The starting design is an antibody Fv that lies across several strands and adjoining loops of its target, a DUF3224 domain-containing protein from Thermosporothrix, possibly a single domain of it. Every structure and binding outcome here is computed, and none is measured. Numbering runs sequentially along each chain, not by an antibody scheme.

Target: MGKRCTSNFKVISWEPQPYDEPEKGATLYRTDLKKVFSGALEAESTVCMLSCESEDGKGYVATERITGRLGERFGSFVVQHGGAMEGDKLVETFGYIVPGSGTDELRGLKGRCSFEHTEQAALFHLDYEFEA

Starting design: VH: EVQLVESGGGLVQPGGSLRLSCAASGYSFTFSPPHWVRQAPGKGLEWVGYNIPIYDYSNYNEKFKGRFTISSDKSKNTAYLQMNSLRAEDTAVYYCSRERFLIPLIYWGQGTLVTVSS VL: DIQMTQSPSSLSASVGDRVTITCRASQAVRKNRAWYQQKPGKAPKLLIYSAYKLHTGVPSRFSGSGSGTDFTLTISSLQPEDFATYYCQEYHGSLFTFGQGTKVEIK

Modelled complex:
Amino acid sequence: MGKRCTSNFKVISWEPQPYDEPEKGATLYRTDLKKVFSGALEAESTVCMLSCESEDGKGYVATERITGRLGERFGSFVVQHGGAMEGDKLVETFGYIVPGSGTDELRGLKGRCSFEHTEQAALFHLDYEFEA
Amino acid sequence: EVQLVESGGGLVQPGGSLRLSCAASGYSFTFSPPHWVRQAPGKGLEWVGYNIPIYDYSNYNEKFKGRFTISSDKSKNTAYLQMNSLRAEDTAVYYCSRERFLIPLIYWGQGTLVTVSS
Amino acid sequence: DIQMTQSPSSLSASVGDRVTITCRASQAVRKNRAWYQQKPGKAPKLLIYSAYKLHTGVPSRFSGSGSGTDFTLTISSLQPEDFATYYCQEYHGSLFTFGQGTKVEIK
Repeated sequence: MGKRCTSNFKVISWEPQPYDEPEKGATLYRTDLKKVFSGALEAESTVCMLSCESEDGKGYVATERITGRLGERFGSFVVQHGGAMEGDKLVETFGYIVPGSGTDELRGLKGRCSFEHTEQAALFHLDYEFEA
Repeated sequence: EVQLVESGGGLVQPGGSLRLSCAASGYSFTFSPPHWVRQAPGKGLEWVGYNIPIYDYSNYNEKFKGRFTISSDKSKNTAYLQMNSLRAEDTAVYYCSRERFLIPLIYWGQGTLVTVSS
Repeated sequence: DIQMTQSPSSLSASVGDRVTITCRASQAVRKNRAWYQQKPGKAPKLLIYSAYKLHTGVPSRFSGSGSGTDFTLTISSLQPEDFATYYCQEYHGSLFTFGQGTKVEIK
């Protein structure tokens, strides 16, 4: 039976590095960042984000290891997520828990995730269940 | 049309505090960090720092850490520079500018003057 | 911490002259370099980004070049509207650093 939870998050470090700077075409960046989560998820994360940035739009993919407490369970898990924008318009998003990535009490964790930014908060939504 | 308008400058005594505002229109700050840059009379440009509004994350020139705080309010599309413990050396025109990846600091406001004097 | 040193700090030139301004970083850096023009009483204006890419609307007489620690701005044939102060900028990781400026004056 699946569950849905929502947590707040904040970025606590942000380290962008360009890694491909062609004379023609958009620059590619790797950004290492860290987050803290509060609410249903009390955790910290490390993120490796790869992005393509241009005047007319941008896109990213990220792998993010989250370590802490989800409800009453402790452990870690990995999410992969991404999105694309044309100008300021969001046109694509995706997010999922990487199968098999859960450790300790989070073994068997699977599901989907999304990030939402409102005027008031940065939110992480997780739709999840446990196998076994 | 992108516009950046700074406000809140003025005369302040040494040791005082002042908050500058930068109102943006024609685009959203959400993914385009606002920067603050200052220029003392007759001097060059000096980067102060930026805020990433979507993440509420700020980064600073080391010179200003502890005295200056950069923040933003996504609902008002406005960035702020809070300056504390002001000194005469902080007298400058303060510019708000917008970063875009590939095109750093492309849009600039006209600046707001801060004068720190007894 | 990366420091940026512009050279010369000022120069005098005539309309039609070729002008070259150099910016030297204290460490070798990537192509994240920009050049700005500023006239008295005005905000800076972007000329060049990514070391050599012309911002939209900037005249083709402006060009950027260089790599490693040294980057240059060249004005191939100086025009009356080009008398201004020029700043280089380096943005490395999460840091942004301006050079001290080069004033280009009429001879």

In CDR-H2, heavy-chain I52, Y55 and Y57 cover the target strand from V11 to W14, while I54 meets target H117. Heavy-chain F31 rests on target K58 and M85, and CDR-H3 reaches target E53 and E55. The light-chain loops touch the target from P18 to E23. This is the first parent sequence.

The first design combines heavy-chain R100→W and F101→T with light-chain N32→Q and S94→N, and it is a better predicted binder. In CDR-H3, W100 keeps the arginine's hydrogen bond to the target E55 backbone and adds packing on G87, while T101 touches target K58 as well as E53. The light-chain positions, previously marginal, now engage: Q32 lies against target P18, and N94 bonds to the target W14 backbone and rests on P16. No swap can be credited alone, and together they form the new parent sequence.

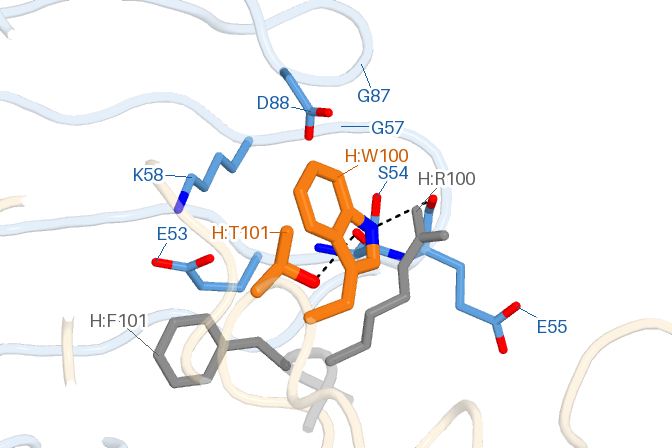
Heavy-chain R100→W and F101→T near target E53, E55, K58 and G87, with old side chains gray, new ones orange and target residues blue. The close-ups each come from a single predicted structure, whose polar contacts are dashed; the discussion ignores those that don't recur across predictions.

Light-chain R30→G with G93→R leaves predicted binding about level. Glycine gives up a salt bridge to target E21 and a hydrogen bond to the P18 backbone, while R93 only grazes target E15 to Q17. The salt bridge appears dispensable, perhaps because exposed charges are already well solvated. The parent sequence stays.

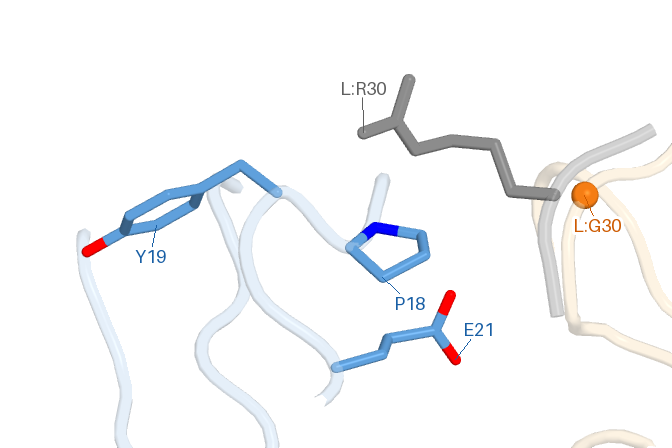
Light-chain R30→G beside target P18, Y19 and E21.

Heavy-chain L102→F with light-chain Y49→F makes little predicted difference. At 102, phenylalanine keeps target Y29 and trades P16 for E53, so another nonpolar side chain seems tolerable. Framework position 49 loses its hydroxyl and its hold on target E55. Neither swap is kept.

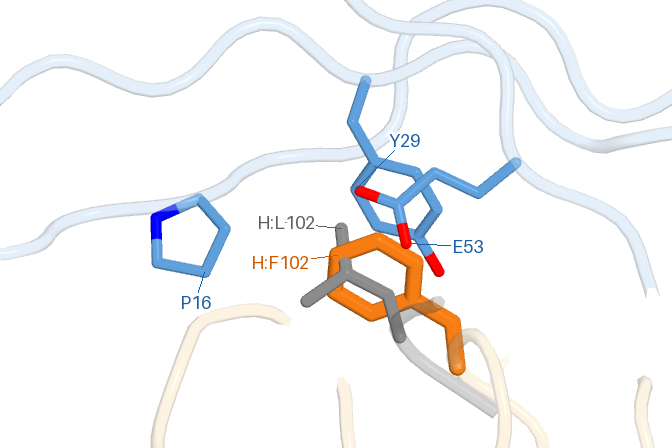
Heavy-chain L102→F among target P16, Y29 and E53.

Heavy-chain Y57→D and I103→L, together with light-chain Y52→P and Y91→H, give a large predicted loss. The model cannot place this design reliably, so only the old contacts offer clues. Heavy-chain Y57 spans target V11 to W14, a surface that a short, charged aspartate would cover poorly. The other swaps could also contribute, and all are dropped.

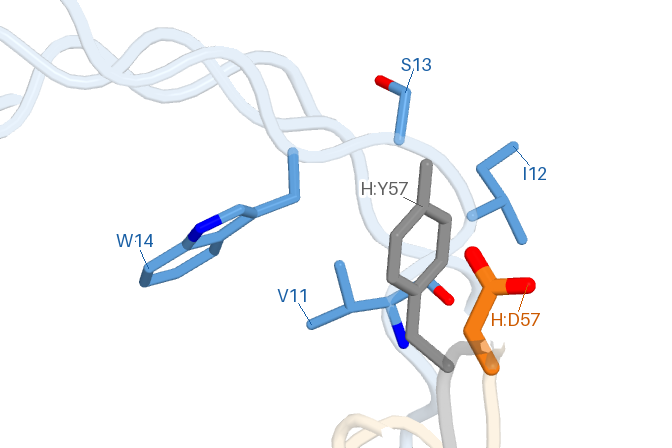
Heavy-chain Y57→D, laid onto the parent sequence's pose, beside target V11 to W14.

Pairing heavy-chain Y57→D with L102→Q is predicted to impair binding severely. Again no dependable pose emerges. Both swaps put polar groups where the parent sequence buries hydrophobic surface, Y57 on the target strand and L102 against target P16 and Y29. The pair is set aside.

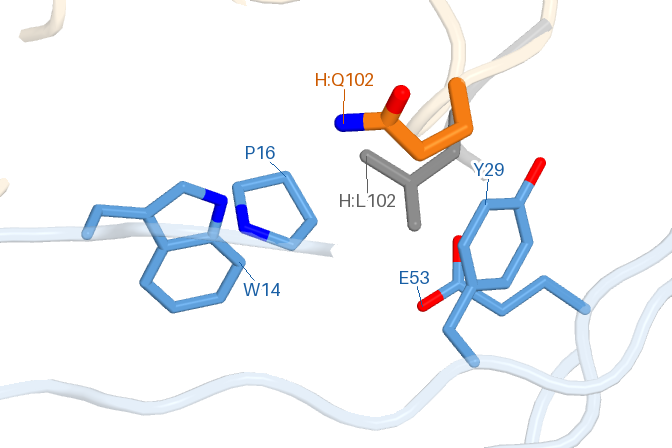
Heavy-chain L102→Q near target W14, P16, Y29 and E53.

With heavy-chain I54→H, T101→V and L102→S plus light-chain Y49→S, the modelled interface deteriorates sharply. No convincing arrangement is found. Serine is probably too small to replace either the leucine on target P16 and Y29 or the tyrosine reaching target E55, but the cause cannot be isolated. The parent sequence stands.

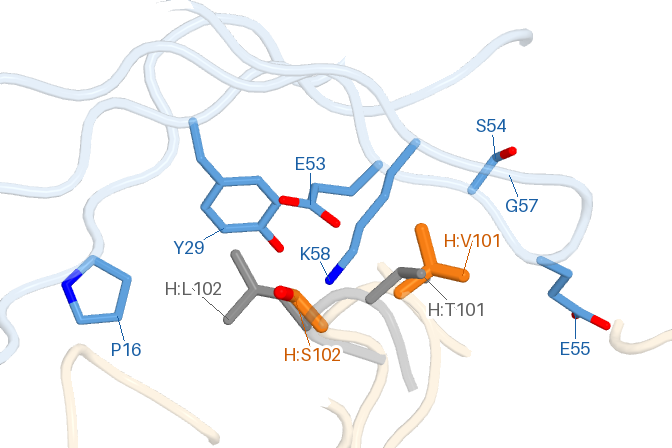
Heavy-chain T101→V and L102→S, laid onto the parent sequence's pose, near target P16, Y29, E53 and K58.

Heavy-chain Y57→R with L102→R yields a poorer predicted binder. R102 still lies on target P16 and Y29, but R57 retains only S13 of the strand that tyrosine covers. Nearby heavy-chain Y55 also loses contact with target F9 and H117. Like the aspartate designs, this discarded one suggests that position 57 benefits from an aromatic face.

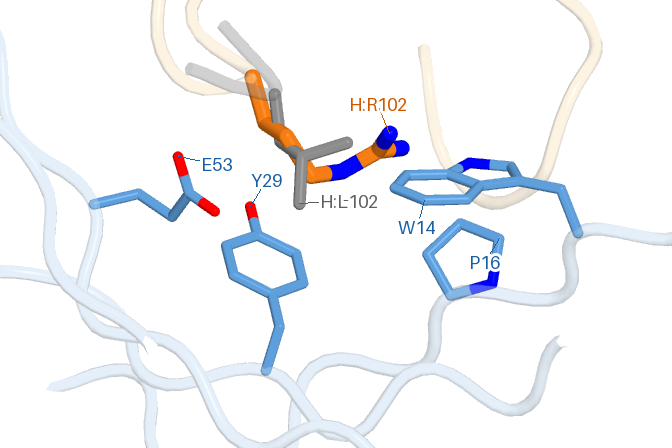
Heavy-chain L102→R near target W14, P16, Y29 and E53.

Next come heavy-chain I52→P and I103→Q, a steep predicted loss. The design has no trustworthy pose. In the parent sequence, I52 leans on target W14 and I103 on target S54 and E55. Proline may distort CDR-H2, and glutamine may be too polar for its site, so either could be responsible. Both isoleucines remain.

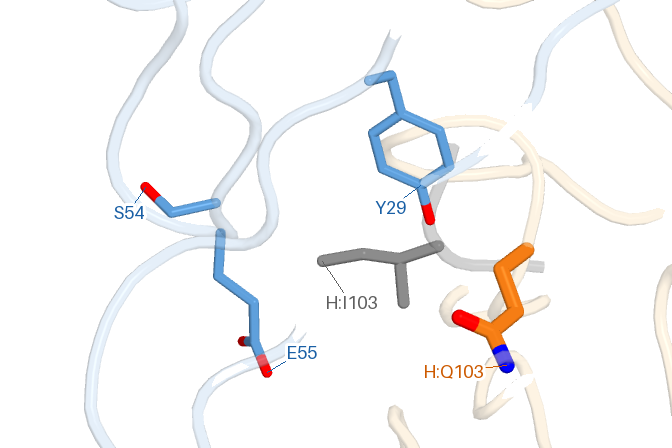
Heavy-chain I103→Q, laid onto the parent sequence's pose, near target Y29, S54 and E55.

Heavy-chain F31→Y with W100→R leaves predicted binding essentially unchanged. Y31, in CDR-H1, keeps target M85 and adds D88, while the restored arginine only brushes target E55. The two effects may offset each other, or both may be small. Neither swap is adopted.

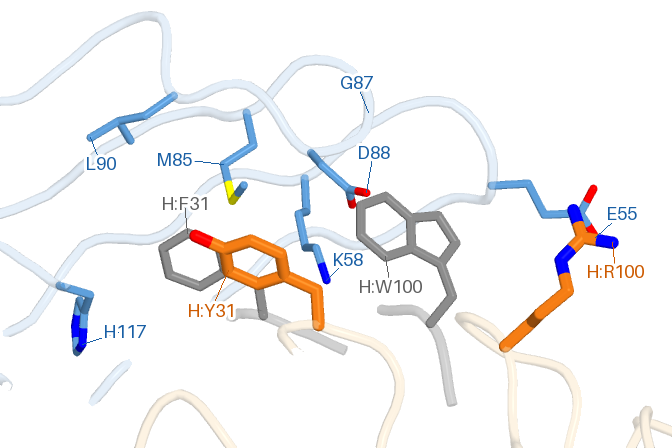
Heavy-chain W100→R and F31→Y near target E55, M85, G87 and D88.

Heavy-chain L102→Y with light-chain R30→W is predicted to impair binding. Y102 keeps target P16 and Y29 and adds a hydrogen bond to W14. W30 exchanges the arginine's polar bonds for packing on target P18, Y19 and E21. Heavy-chain Y55 loses its backbone bond to target V11, but that also happens in the level designs, so the contacts leave this result unexplained. The pair is dropped.

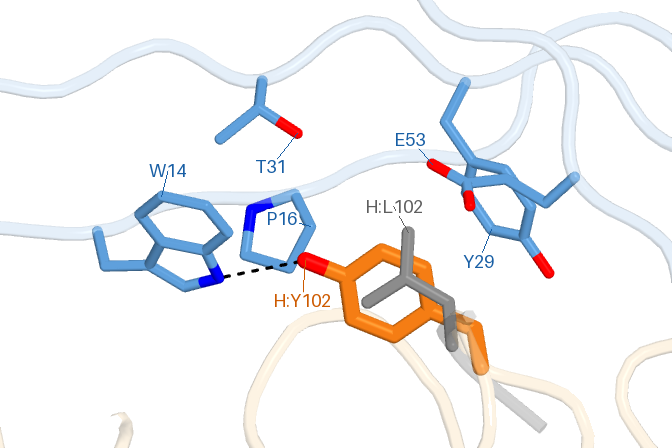
Heavy-chain L102→Y among target W14, P16, Y29 and E53.

When light-chain R30→G is combined with Y49→H, the modelled interface improves. Glycine again has no stable contact, while histidine preserves the tyrosine's hydrogen bond and packing with target E55. A compact hydrogen-bond donor may suit this carboxylate. R30→G is neutral in its earlier pairing, which points toward H49 without proving it responsible. Both swaps enter the parent sequence.

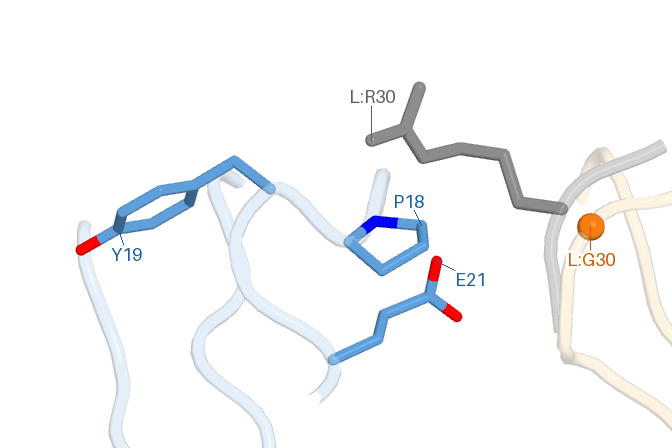
Light-chain R30→G beside target P18, Y19 and E21.

Light-chain K31→R with G93→R makes a much poorer predicted binder. R31 repeats the lysine's packing and backbone hydrogen bond at target E21, and R93 merely skims target Q17. Elsewhere, heavy-chain W100 leaves target K58 and light-chain T56 loses a bond to target E55. These modest changes hardly explain so large a drop, and the parent sequence is retained.

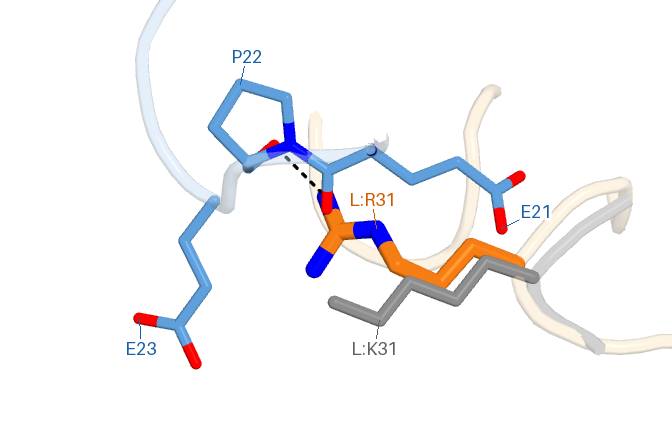
Light-chain K31→R beside target E21, P22 and E23.

Heavy-chain F31→Y with light-chain G93→R brings a large predicted loss. Y31 stays on target M85 but loses the backbone bond to K58, and heavy-chain S28 slips off target D88. R93 does gain a hydrogen bond to target Q17. Each swap appears earlier in a level design, so the cost seems to depend on the surrounding sequence. Neither is carried forward.

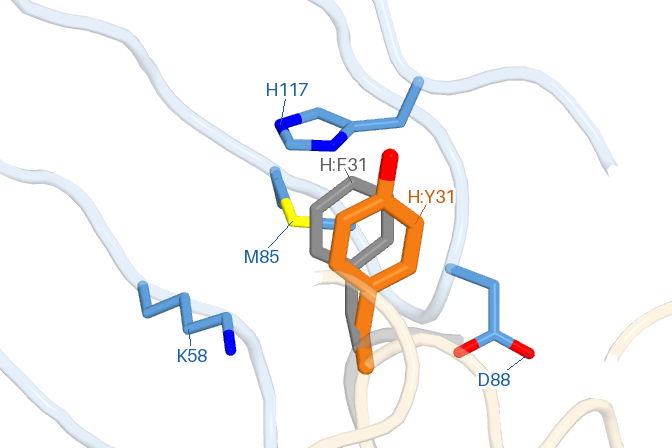
Heavy-chain F31→Y near target K58, M85, D88 and H117.

Under light-chain K31→R and H92→A, the modelled interface deteriorates badly. R31 still touches target E21 but no longer bonds to its backbone, and position 92 has no lasting contact before or after. Light-chain H49 and H55 both stop packing against target E55. K31→R is shared by two heavy predicted losses, which casts suspicion on it, although it is never tested alone. The parent sequence holds.

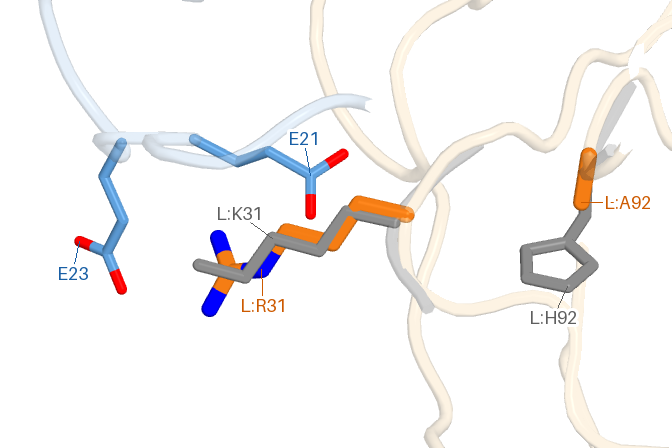
Light-chain K31→R and H92→A near target E21 and E23.

Heavy-chain S28→T, W100→R and T101→L with light-chain Y52→S are predicted to impair binding greatly. R100 forms a salt bridge with target E55 but gives up the backbone bond there and the packing on K58. L101 gains a backbone bond to target Y29 while losing E53, K58 and the threonine's bond to S54. T28 largely lets go of target D88, and S52 makes no steady contact. The salt bridge apparently cannot offset these changes, and the design is set aside.

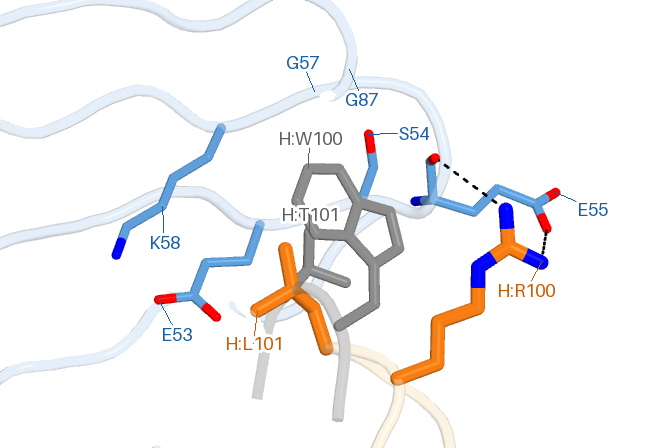
Heavy-chain T101→L and W100→R near target E53, S54, E55 and K58.

Heavy-chain I54→A with light-chain T56→I gives a predicted gain. A54 replaces packing on target H117 with a backbone hydrogen bond to it. Heavy-chain F31 now reaches H117 too, and heavy-chain Y55 regains its backbone pairing with target V11, so the smaller side chain may let CDR-H2 settle closer. In CDR-L2, I56 trades hydrogen bonds to target E55 for packing against it. The two swaps share the credit and both are kept.

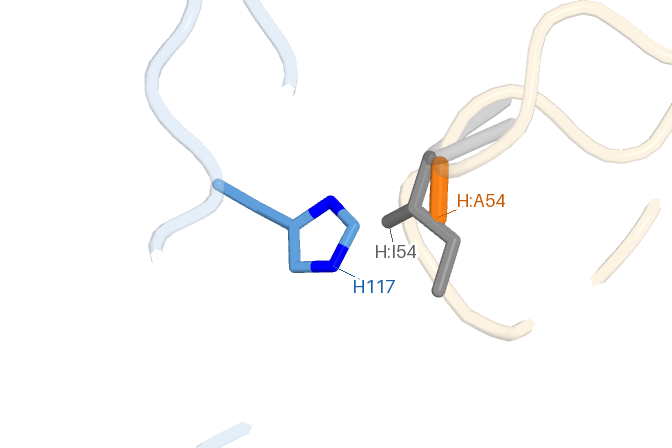
Heavy-chain I54→A beside target H117.

This design is the best overall, a far better predicted binder than the start, with a confidently modelled interface. It carries heavy-chain I54→A, R100→W and F101→T, and light-chain R30→G, N32→Q, Y49→H, T56→I and S94→N.

Final design: VH: EVQLVESGGGLVQPGGSLRLSCAASGYSFTFSPPHWVRQAPGKGLEWVGYNIPAYDYSNYNEKFKGRFTISSDKSKNTAYLQMNSLRAEDTAVYYCSREWTLIPLIYWGQGTLVTVSS VL: DIQMTQSPSSLSASVGDRVTITCRASQAVGKQRAWYQQKPGKAPKLLIHSAYKLHIGVPSRFSGSGSGTDFTLTISSLQPEDFATYYCQEYHGNLFTFGQGTKVEIK

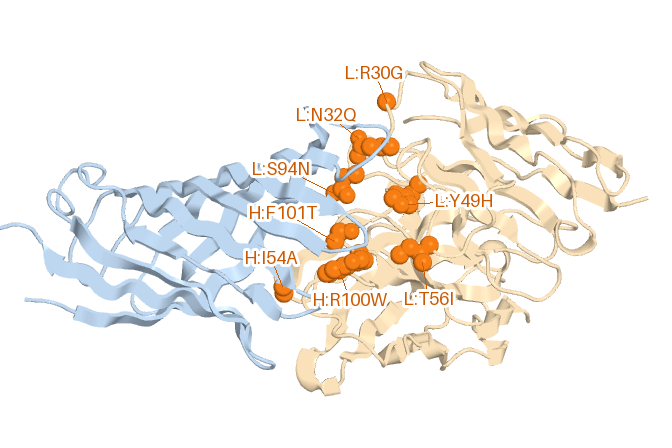
The whole final complex, with the target pale blue, the binder pale orange and side chains that differ from the start as orange spheres.

The predictions favor hydrophobic cover for the target strand from V11 to W14, supplied by heavy-chain I52, Y55 and Y57, with a small residue at heavy-chain 54 beside target H117. Heavy-chain F31 suits target M85, and a nonpolar leucine, or possibly phenylalanine, at heavy-chain 102 suits target Y29. Around target E53 to K58, they favor packing mixed with hydrogen bonds, from heavy-chain W100, T101 and I103 and light-chain H49, H55 and I56. Light-chain K31, Q32 and N94 hold target E21, P18 and the W14 backbone, respectively.

The predictions disfavor designs with a charge at heavy-chain 57, a polar residue at heavy-chain 102 or arginine at light-chain 31, and arginine at light-chain 93 brings no evident benefit. All these preferences come from combined swaps. Although the site is rich in glutamates, the favored design gives up two arginines, so the modelled fit appears to depend more on shape and well-placed hydrogen bonds than on added positive charge.